# Fitting a nanobody to a STAS/SEC14 domain protein

The surface this nanobody covers takes in the target's N-terminal segment, several strands and their connecting loops, and part of a helix. It mixes leucines and aromatic rings with charged side chains. The target is a STAS/SEC14 domain-containing protein from Hymenobacter, and the sequence may represent just one domain.

Target: MNLLLLQDTPIVSVYFDTKNNWLFSDWRGNLSLAQVQAGCLTIAQCFLERTYPRILNNNTDLTGMSPSAPPWLARDYLPHLGLAGIEYLAWVCAPSLLLKHLTGEAVRQLRAPTVATFDHLADAYAWLQNANVTHPGDMLPHRTPAQQAELNRRIAQLSDELQHYDQIAGRSLH

Starting nanobody: DVQLQASGGGSVQAGGSLRLSCVASQNTSDVLVRGWYRQVPGSQRERVALINPDRPYYAGSVEGRFTISRDNAKNSIYLQMNNLKPEDSAVYYCRAIDPEIYWGQGTQVTVSS

This is the structural model for those sequences.
Amino acid sequence: MNLLLLQDTPIVSVYFDTKNNWLFSDWRGNLSLAQVQAGCLTIAQCFLERTYPRILNNNTDLTGMSPSAPPWLARDYLPHLGLAGIEYLAWVCAPSLLLKHLTGEAVRQLRAPTVATFDHLADAYAWLQNANVTHPGDMLPHRTPAQQAELNRRIAQLSDELQHYDQIAGRSLH
Amino acid sequence: DVQLQASGGGSVQAGGSLRLSCVASQNTSDVLVRGWYRQVPGSQRERVALINPDRPYYAGSVEGRFTISRDNAKNSIYLQMNNLKPEDSAVYYCRAIDPEIYWGQGTQVTVSS
Repeated sequence: MNLLLLQDTPIVSVYFDTKNNWLFSDWRGNLSLAQVQAGCLTIAQCFLERTYPRILNNNTDLTGMSPSAPPWLARDYLPHLGLAGIEYLAWVCAPSLLLKHLTGEAVRQLRAPTVATFDHLADAYAWLQNANVTHPGDMLPHRTPAQQAELNRRIAQLSDELQHYDQIAGRSLH
Repeated sequence: DVQLQASGGGSVQAGGSLRLSCVASQNTSDVLVRGWYRQVPGSQRERVALINPDRPYYAGSVEGRFTISRDNAKNSIYLQMNNLKPEDSAVYYCRAIDPEIYWGQGTQVTVSS
């Protein structure tokens, strides 16, 4: 791997692997649904401006995650990654039988992108190296105006929901 | 395979300093030790500092007091810890990724009032 750090937050670090030309997301902590959503927004900022047909997602350092997060990901986030030009997602699971099960159920019905789950980062890495991408390199994906508008609307909606949540939480402290 | 050796822990009074070291088993730079983490028994492990490739990043609680650095010739990273507080007492671990995740065995830091 040859990792260039793109974004760094308390809960996720997002890298570009310059050797393999993919995004690598490295998560940590015990995450609420809102924190999972914020981390997804951080990753989305990276793939809105540049094409990354492959993502390596590492959850092995998570100590917990809301059981509501896998259903939300399957319903409201993962189906839209194809619009961003993502073809393959290698998902290294947290060491939790419940989260492995919920993640497996969440991705089983997904048609695009292709998602595979793993227990070990090395296995996910090898699998992702052998993926046959349609558009290798750093060119922007060919999105229709409708696809781009839908992607922008989903990201804007997520950003607005998180900002509104922060405002309500701040008011309730007074 | 990568093996990480962390060292430099010890006991100091508040306001004191310590320097941690982590050496990777490989002689050269492609598998880099990238960060320092700490853990208090019964708590979650937290990231203290990250270096990538030469740019440092810090947890807010240690910014301005701790300095991470790299020596590529020795395949090593360091954590200079100044103005130590009792809250900094923990086992400190170094971490590397290539492609599997590797942890050092940890080194104890104890800061007394």

All structures and outcomes here are model predictions, not experimental findings. Numbering runs sequentially along each chain, without an antibody numbering scheme.

At the start, the binder's CDR2 lies against target Leu3, Leu5 and Tyr15. Its CDR3 reaches target Met1, Phe24 and the helix bearing Leu121, Ala122 and Tyr125. Binder Arg47 forms a salt bridge with target Asp8, and binder Arg95 pairs with target Asp26 and Asp61. Each variant adds mutations to the incumbent, the best design so far, and is compared with it.

## 1. L50Y and E100G

This variant ranks far worse than the starting design. Binder Leu50, in CDR2, only grazes target Leu5, Asp8 and Tyr15, while Glu100, in CDR3, hydrogen-bonds to the backbone of target Ala122. With tyrosine and glycine there, the model cannot place the nanobody reliably. Added bulk or a looser loop could be responsible.

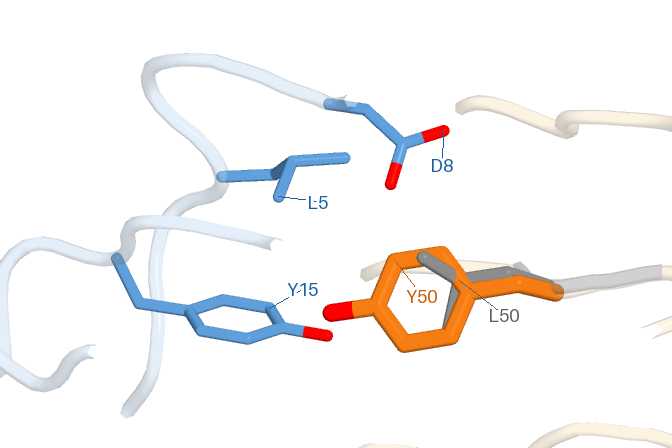
L50Y, with the variant laid onto the earlier pose, shows the old side chain in gray, the new one in orange, and target Leu5, Asp8 and Tyr15 in blue. Each close-up shows one of several predicted models, with close polar atoms joined by dashes; some don't hold up in repeat predictions, and the text doesn't count them.

## 2. L50W and D98M

The pair is predicted to be severely damaging. Tryptophan puts an even larger ring at binder position 50, and methionine replaces the CDR3 aspartate that hydrogen-bonds to the backbone of target Met1. No dependable binding mode emerges. Leucine's light contact need not mean there is room to spare, although either mutation could be at fault.

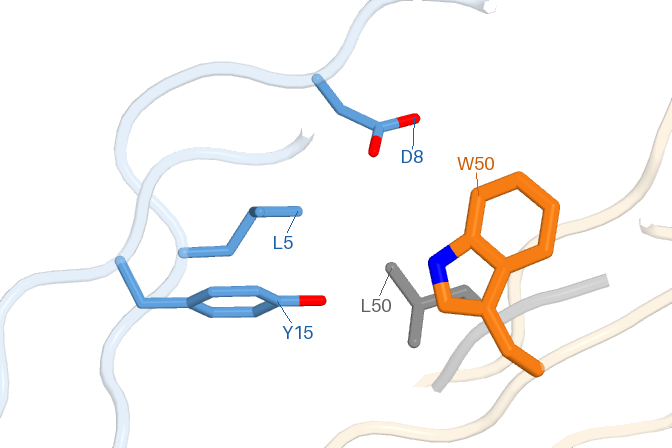
L50W is shown beside target Leu5, Asp8 and Tyr15.

## 3. E100W and I101L

By the model, this variant is much less likely to bind. In the incumbent, binder Glu100 bonds to the backbone of target Ala122 and Ile101 rests against target Leu121. The mutations alter both helix contacts at once, and the nanobody's position becomes too uncertain to say what replaces them.

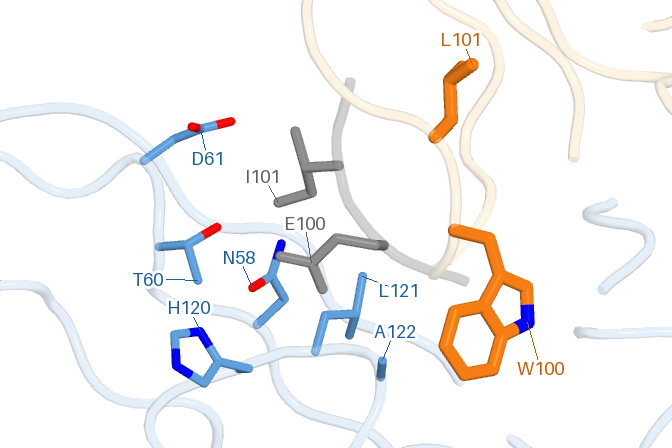
E100W and I101L appear with target Asn58, Thr60, Asp61, His120, Leu121 and Ala122.

## 4. N52G and D98Y

These mutations are expected to reduce affinity sharply. Binder Asn52 hydrogen-bonds to the backbone of target Leu3 and Leu5 and lies against Leu5 and Tyr15. An asparagine amide can both donate and accept hydrogen bonds, which suits exposed strand backbone. Neither Gly52 nor Tyr98 keeps a stable contact, and binder Arg47 loses its bond to target Ser13. New packing of binder Val33 against target Leu3 evidently does not compensate.

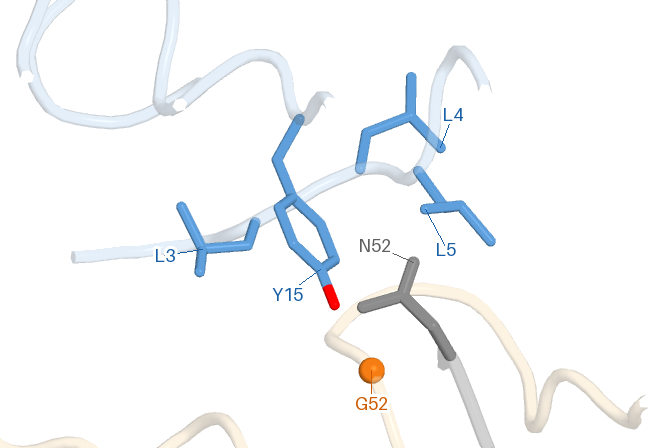
N52G is shown with target Leu3, Leu4, Leu5 and Tyr15.

## 5. Y57F and I101M

The variant ranks far below the incumbent. Binder Tyr57, in CDR2, leans on target Leu5, and phenylalanine removes only its hydroxyl. Methionine replaces the branched isoleucine beside target Leu121 with a flexible chain. Both changes look mild, yet the model settles on no convincing complex, and the contacts do not explain why.

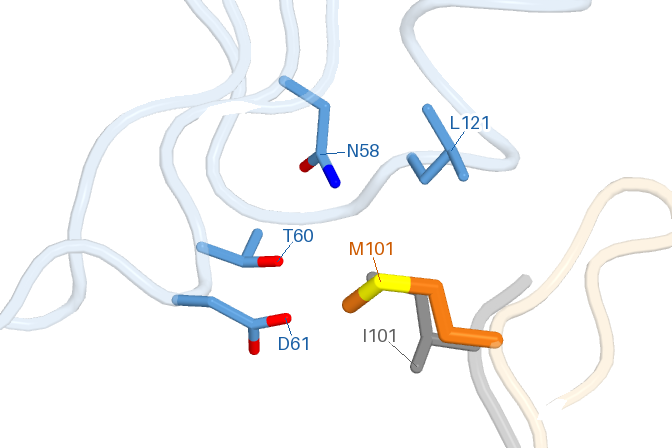
I101M is shown near target Asn58, Thr60, Asp61 and Leu121.

## 6. L50K and N52I

Much weaker binding is predicted for this pair. Lysine at binder position 50 might seem a partner for target Asp8, but binder Arg47 already pairs with that residue. Isoleucine at 52 has no polar group to continue asparagine's bonds to the target backbone. Either change could unsettle CDR2, and the nanobody has no reliable placement.

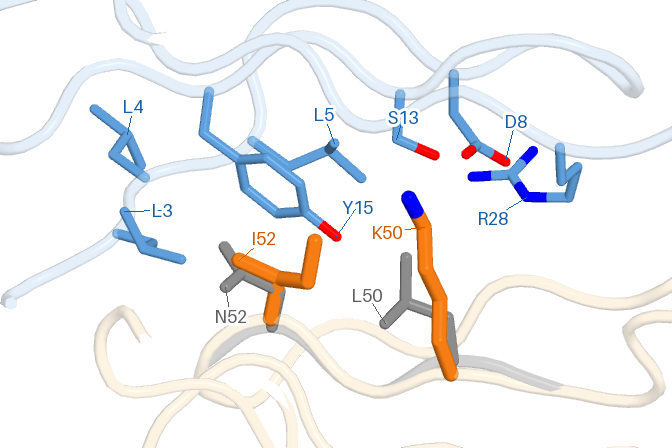
L50K and N52I, with the variant laid onto the earlier pose, appear among target Leu3, Leu4, Leu5, Asp8, Ser13, Tyr15 and Arg28.

## 7. D30E and I101L

This variant ranks worse. Binder Asp30, in CDR1, only brushes target Met1, whereas the longer glutamate forms a salt bridge with target Lys19. Binder Leu101 keeps the contact with target Leu121 and adds Thr60, and binder Val33 settles against target Leu3. Binder Arg47 loses its bond to target Ser13. These contacts do not readily explain the decline, and they show that gaining contacts need not improve a design.

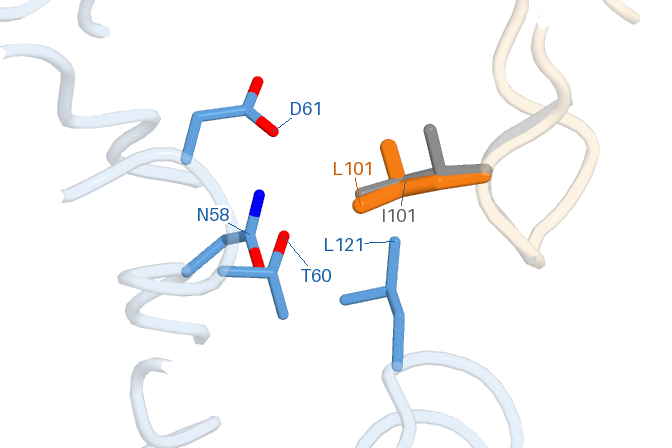
I101L is shown near target Asn58, Thr60, Asp61 and Leu121.

## 8. Y57E and D98V

The model finds this variant far less likely to bind. Glutamate replaces the binder's aromatic contact with target Leu5 and may bring negative charge near target Asp8. Valine replaces the aspartate that bonds to target Met1. The mismatch at 57 is a plausible cause, but with no trustworthy complex it remains a guess.

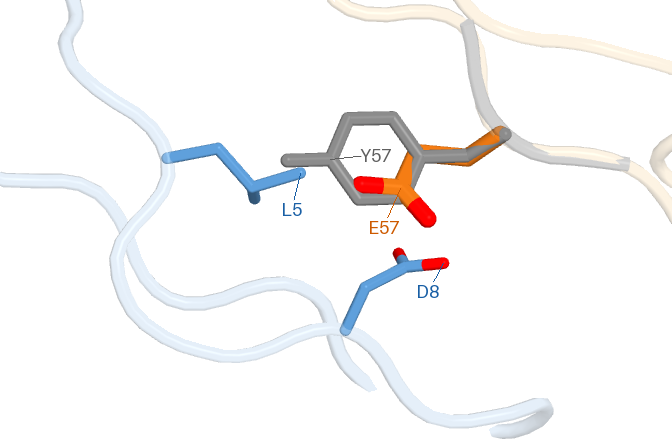
Y57E, with the variant laid onto the earlier pose, is shown beside target Leu5 and Asp8.

## 9. N52I and I101L

Together these are predicted to be very damaging. Binder Ile52 still touches target Tyr15, but the bonds to the Leu3 and Leu5 backbone disappear. The nanobody shifts, Leu101 has no lasting contact, and binder Arg47 and Glu100 lose their bonds to target Ser13 and Ala122. Leu101 could reach the helix in variant 7, so the loss of Asn52 is the likelier source of the shift.

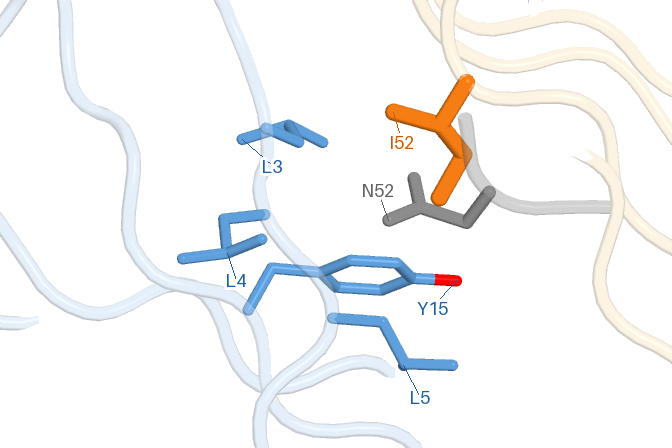
N52I is shown with target Leu3, Leu4, Leu5 and Tyr15.

## 10. N52A and P99G

Predicted affinity falls with this pair. Binder Ala52 makes no persistent contact. In CDR3, Pro99 sits against target Ala122 and Tyr125, whereas glycine merely skims Met1, Leu121 and Ala122. Binder Arg47 and Glu100 again lose their bonds to target Ser13 and Ala122. Binder Val33 gains contact with target Leu3 and Tyr15, apparently too little to offset trimming side chains at both the strand and the helix.

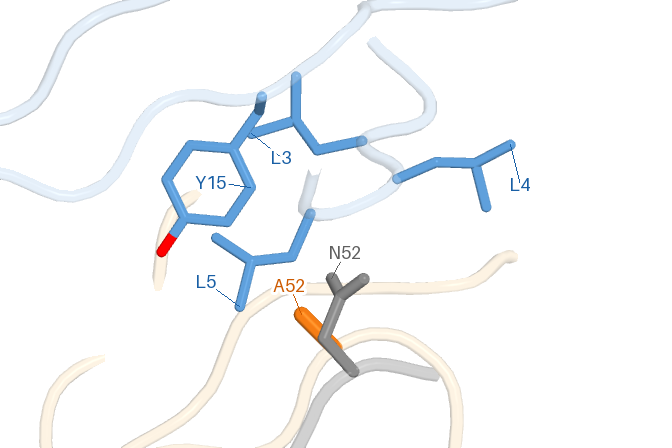
N52A is shown with target Leu3, Leu4, Leu5 and Tyr15.

## 11. I97L and P99G

This combination ranks far worse. Binder Ile97, in CDR3, lies against target Phe24, and leucine offers similar hydrophobic bulk with different branching. Glycine again removes the proline ring beside target Tyr125 and may loosen the loop. The model finds no secure placement, and the two effects cannot be separated here.

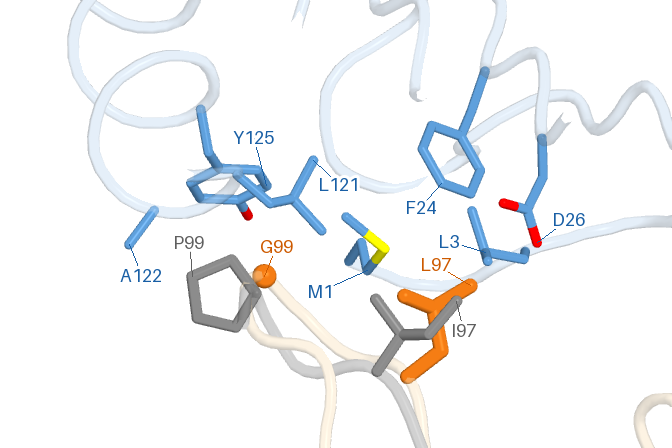
I97L and P99G appear with target Met1, Leu3, Phe24, Asp26, Leu121, Ala122 and Tyr125.

## 12. D98L and P99V

A large loss of affinity is expected. The binder trades the aspartate bonded to target Met1 and the proline against target Ala122 and Tyr125 for branched hydrophobic residues. The resulting complex is too uncertain to read contacts from. Changing neighboring residues may reshape CDR3, even if each new side chain seems reasonable.

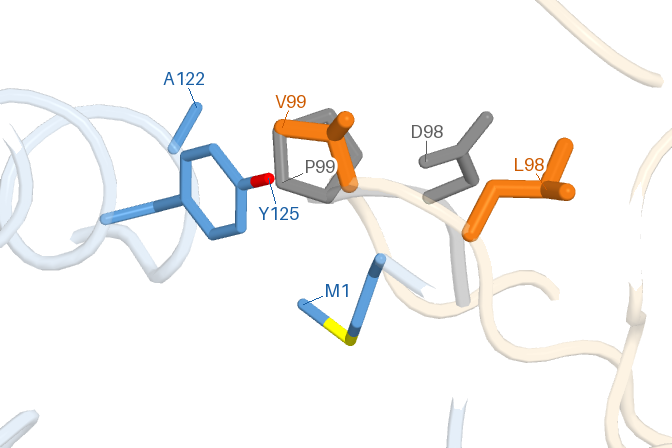
D98L and P99V are shown with target Met1, Ala122 and Tyr125.

## 13. L32D and P99I

This variant ranks better and becomes the incumbent. Binder Leu32, in CDR1, has no stable contact, but aspartate lies against target Asn2 and hydrogen-bonds to the backbone of Leu3. Binder Ile99 keeps the packing against target Tyr125 and forms a backbone-to-backbone hydrogen bond with Ala122. Proline lacks a backbone NH, so replacing it may be what allows this bond.

Binder Arg47 and Glu100 lose their bonds to target Ser13 and Ala122, which suggests that those bonds are dispensable. Both mutations carry forward, and neither can take sole credit.

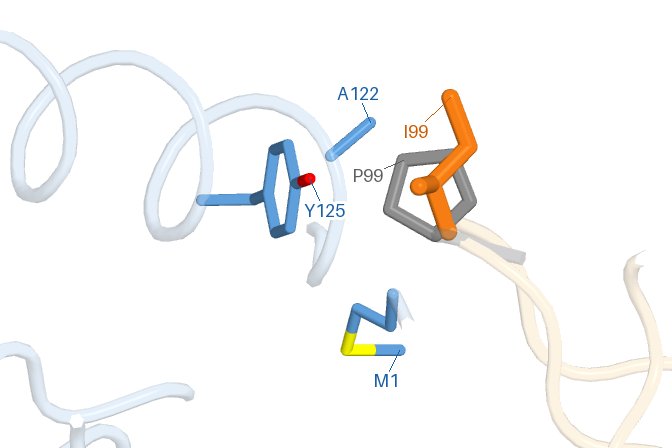
P99I is shown with target Met1, Ala122 and Tyr125.

## 14. L50S and N52K

Compared with the new incumbent, this variant is predicted to bind far more weakly. Serine shrinks the binder leucine that lightly touches target Leu5, Asp8, Ser13 and Tyr15. Lysine is longer than Asn52, and its side chain cannot accept a hydrogen bond, so it seems a poor substitute along the target's Leu3 and Leu5 backbone. No reliable binding mode remains.

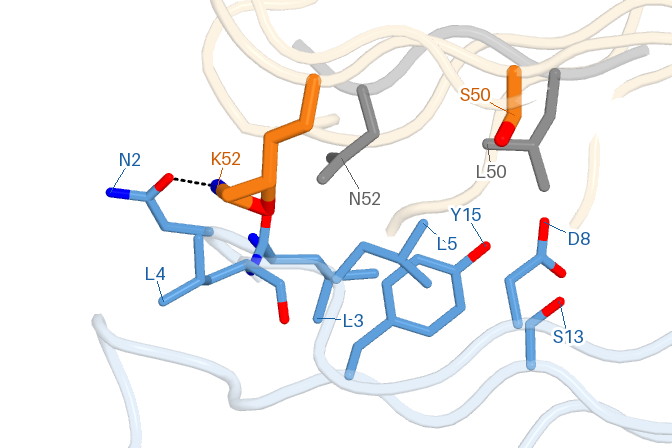
L50S and N52K appear with target Asn2, Leu3, Leu4, Leu5, Asp8, Ser13 and Tyr15.

## 15. V33I and I99M

The variant falls far behind in the ranking. Binder Val33, in CDR1, rests on target Leu3 and Tyr15, but the slightly larger isoleucine makes no steady contact. Binder Met99 preserves both the backbone bond to target Ala122 and the packing against Tyr125. The visible loss therefore points to position 33, although a cost from methionine cannot be excluded.

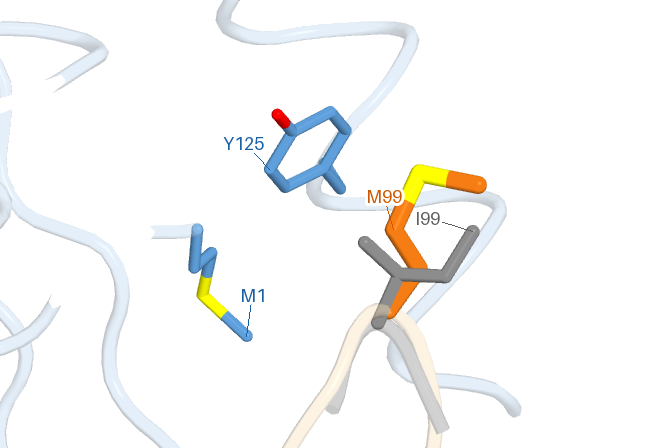
I99M is shown with target Met1 and Tyr125.

## 16. D32Q and E100L

This pair is expected to reduce affinity. Binder Gln32 only grazes target Asn2 and lacks the bond that Asp32 makes to the Leu3 backbone. Binder position 100 has just marginal contact with the helix as either glutamate or leucine. The likelier cost is at 32, where a short, acidic side chain seems to fit better than a longer, neutral one.

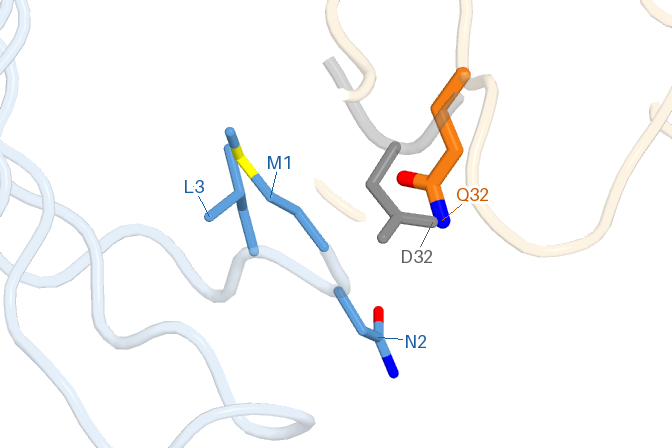
D32Q is shown with target Met1, Asn2 and Leu3.

## 17. I97L and D98G

The variant is predicted to bind more tightly and becomes the incumbent. Binder Leu97 lies against target Phe24 as isoleucine did, and Gly98, like the aspartate before it, only brushes target Met1 and Leu121. The gains appear elsewhere: binder Ile99 now packs against target Met1, and binder Arg47 hydrogen-bonds to the backbone of target Thr9. Glycine may let CDR3 settle more comfortably, but its effect is not isolated. I97L also appeared in variant 11, so a mutation can belong to both a poorer and a better design.

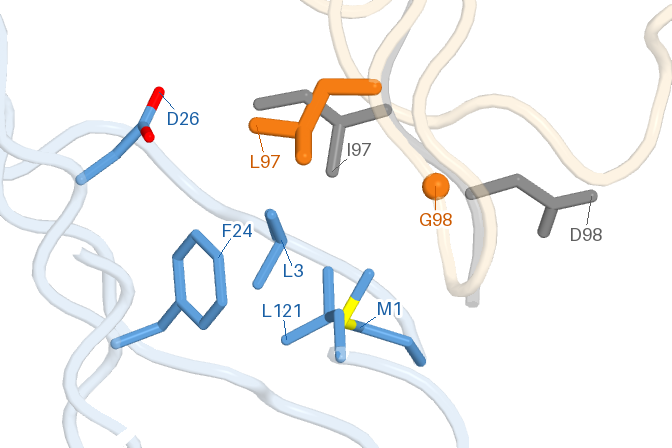
I97L and D98G appear with target Met1, Leu3, Phe24, Asp26 and Leu121.

## What the predictions favor

The best design overall is variant 17, which carries L32D, I97L, D98G and P99I. It ranks far above the start, and the model is confident in its interface.

Final nanobody: DVQLQASGGGSVQAGGSLRLSCVASQNTSDVDVRGWYRQVPGSQRERVALINPDRPYYAGSVEGRFTISRDNAKNSIYLQMNNLKPEDSAVYYCRALGIEIYWGQGTQVTVSS

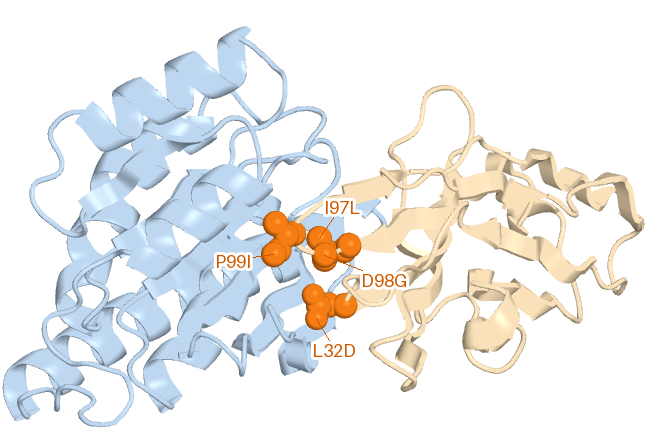
The final complex shows the target in pale blue, the binder in pale orange, and the side chains that differ from the start as orange spheres.

Along the target's N-terminal strand, the predictions favor short polar side chains where the backbone offers hydrogen bonds: binder Asp32 at Leu3, and Asn52 at Leu3 and Leu5. Nonpolar contacts flank them, with binder Val33 on target Leu3 and Tyr15, and binder Tyr57 on target Leu5.

In CDR3, they favor branched hydrophobic residues: Leu97 against target Phe24, Ile99 against target Met1, Ala122 and Tyr125, and Ile101 against target Leu121. Glycine is accommodated at binder position 98.

In the framework, binder Gln44 hydrogen-bonds to the backbone of target Asn30, and binder Trp103 to target Asp61. Binder Arg47 pairs with target Asp8 despite lying close to target Arg28, while binder Arg95 bridges to target Asp26 and Asp61. These four binder residues are never mutated, so their importance is inferred from contacts alone.

The predictions disfavor replacing binder Asn52, Leu50, Tyr57 or Ile101, enlarging Val33, placing glycine at 99, or putting large or branched hydrophobic residues at 98. Every such change comes paired with another, so these cautions rest on combinations, with the most consistent structural support for keeping Asn52.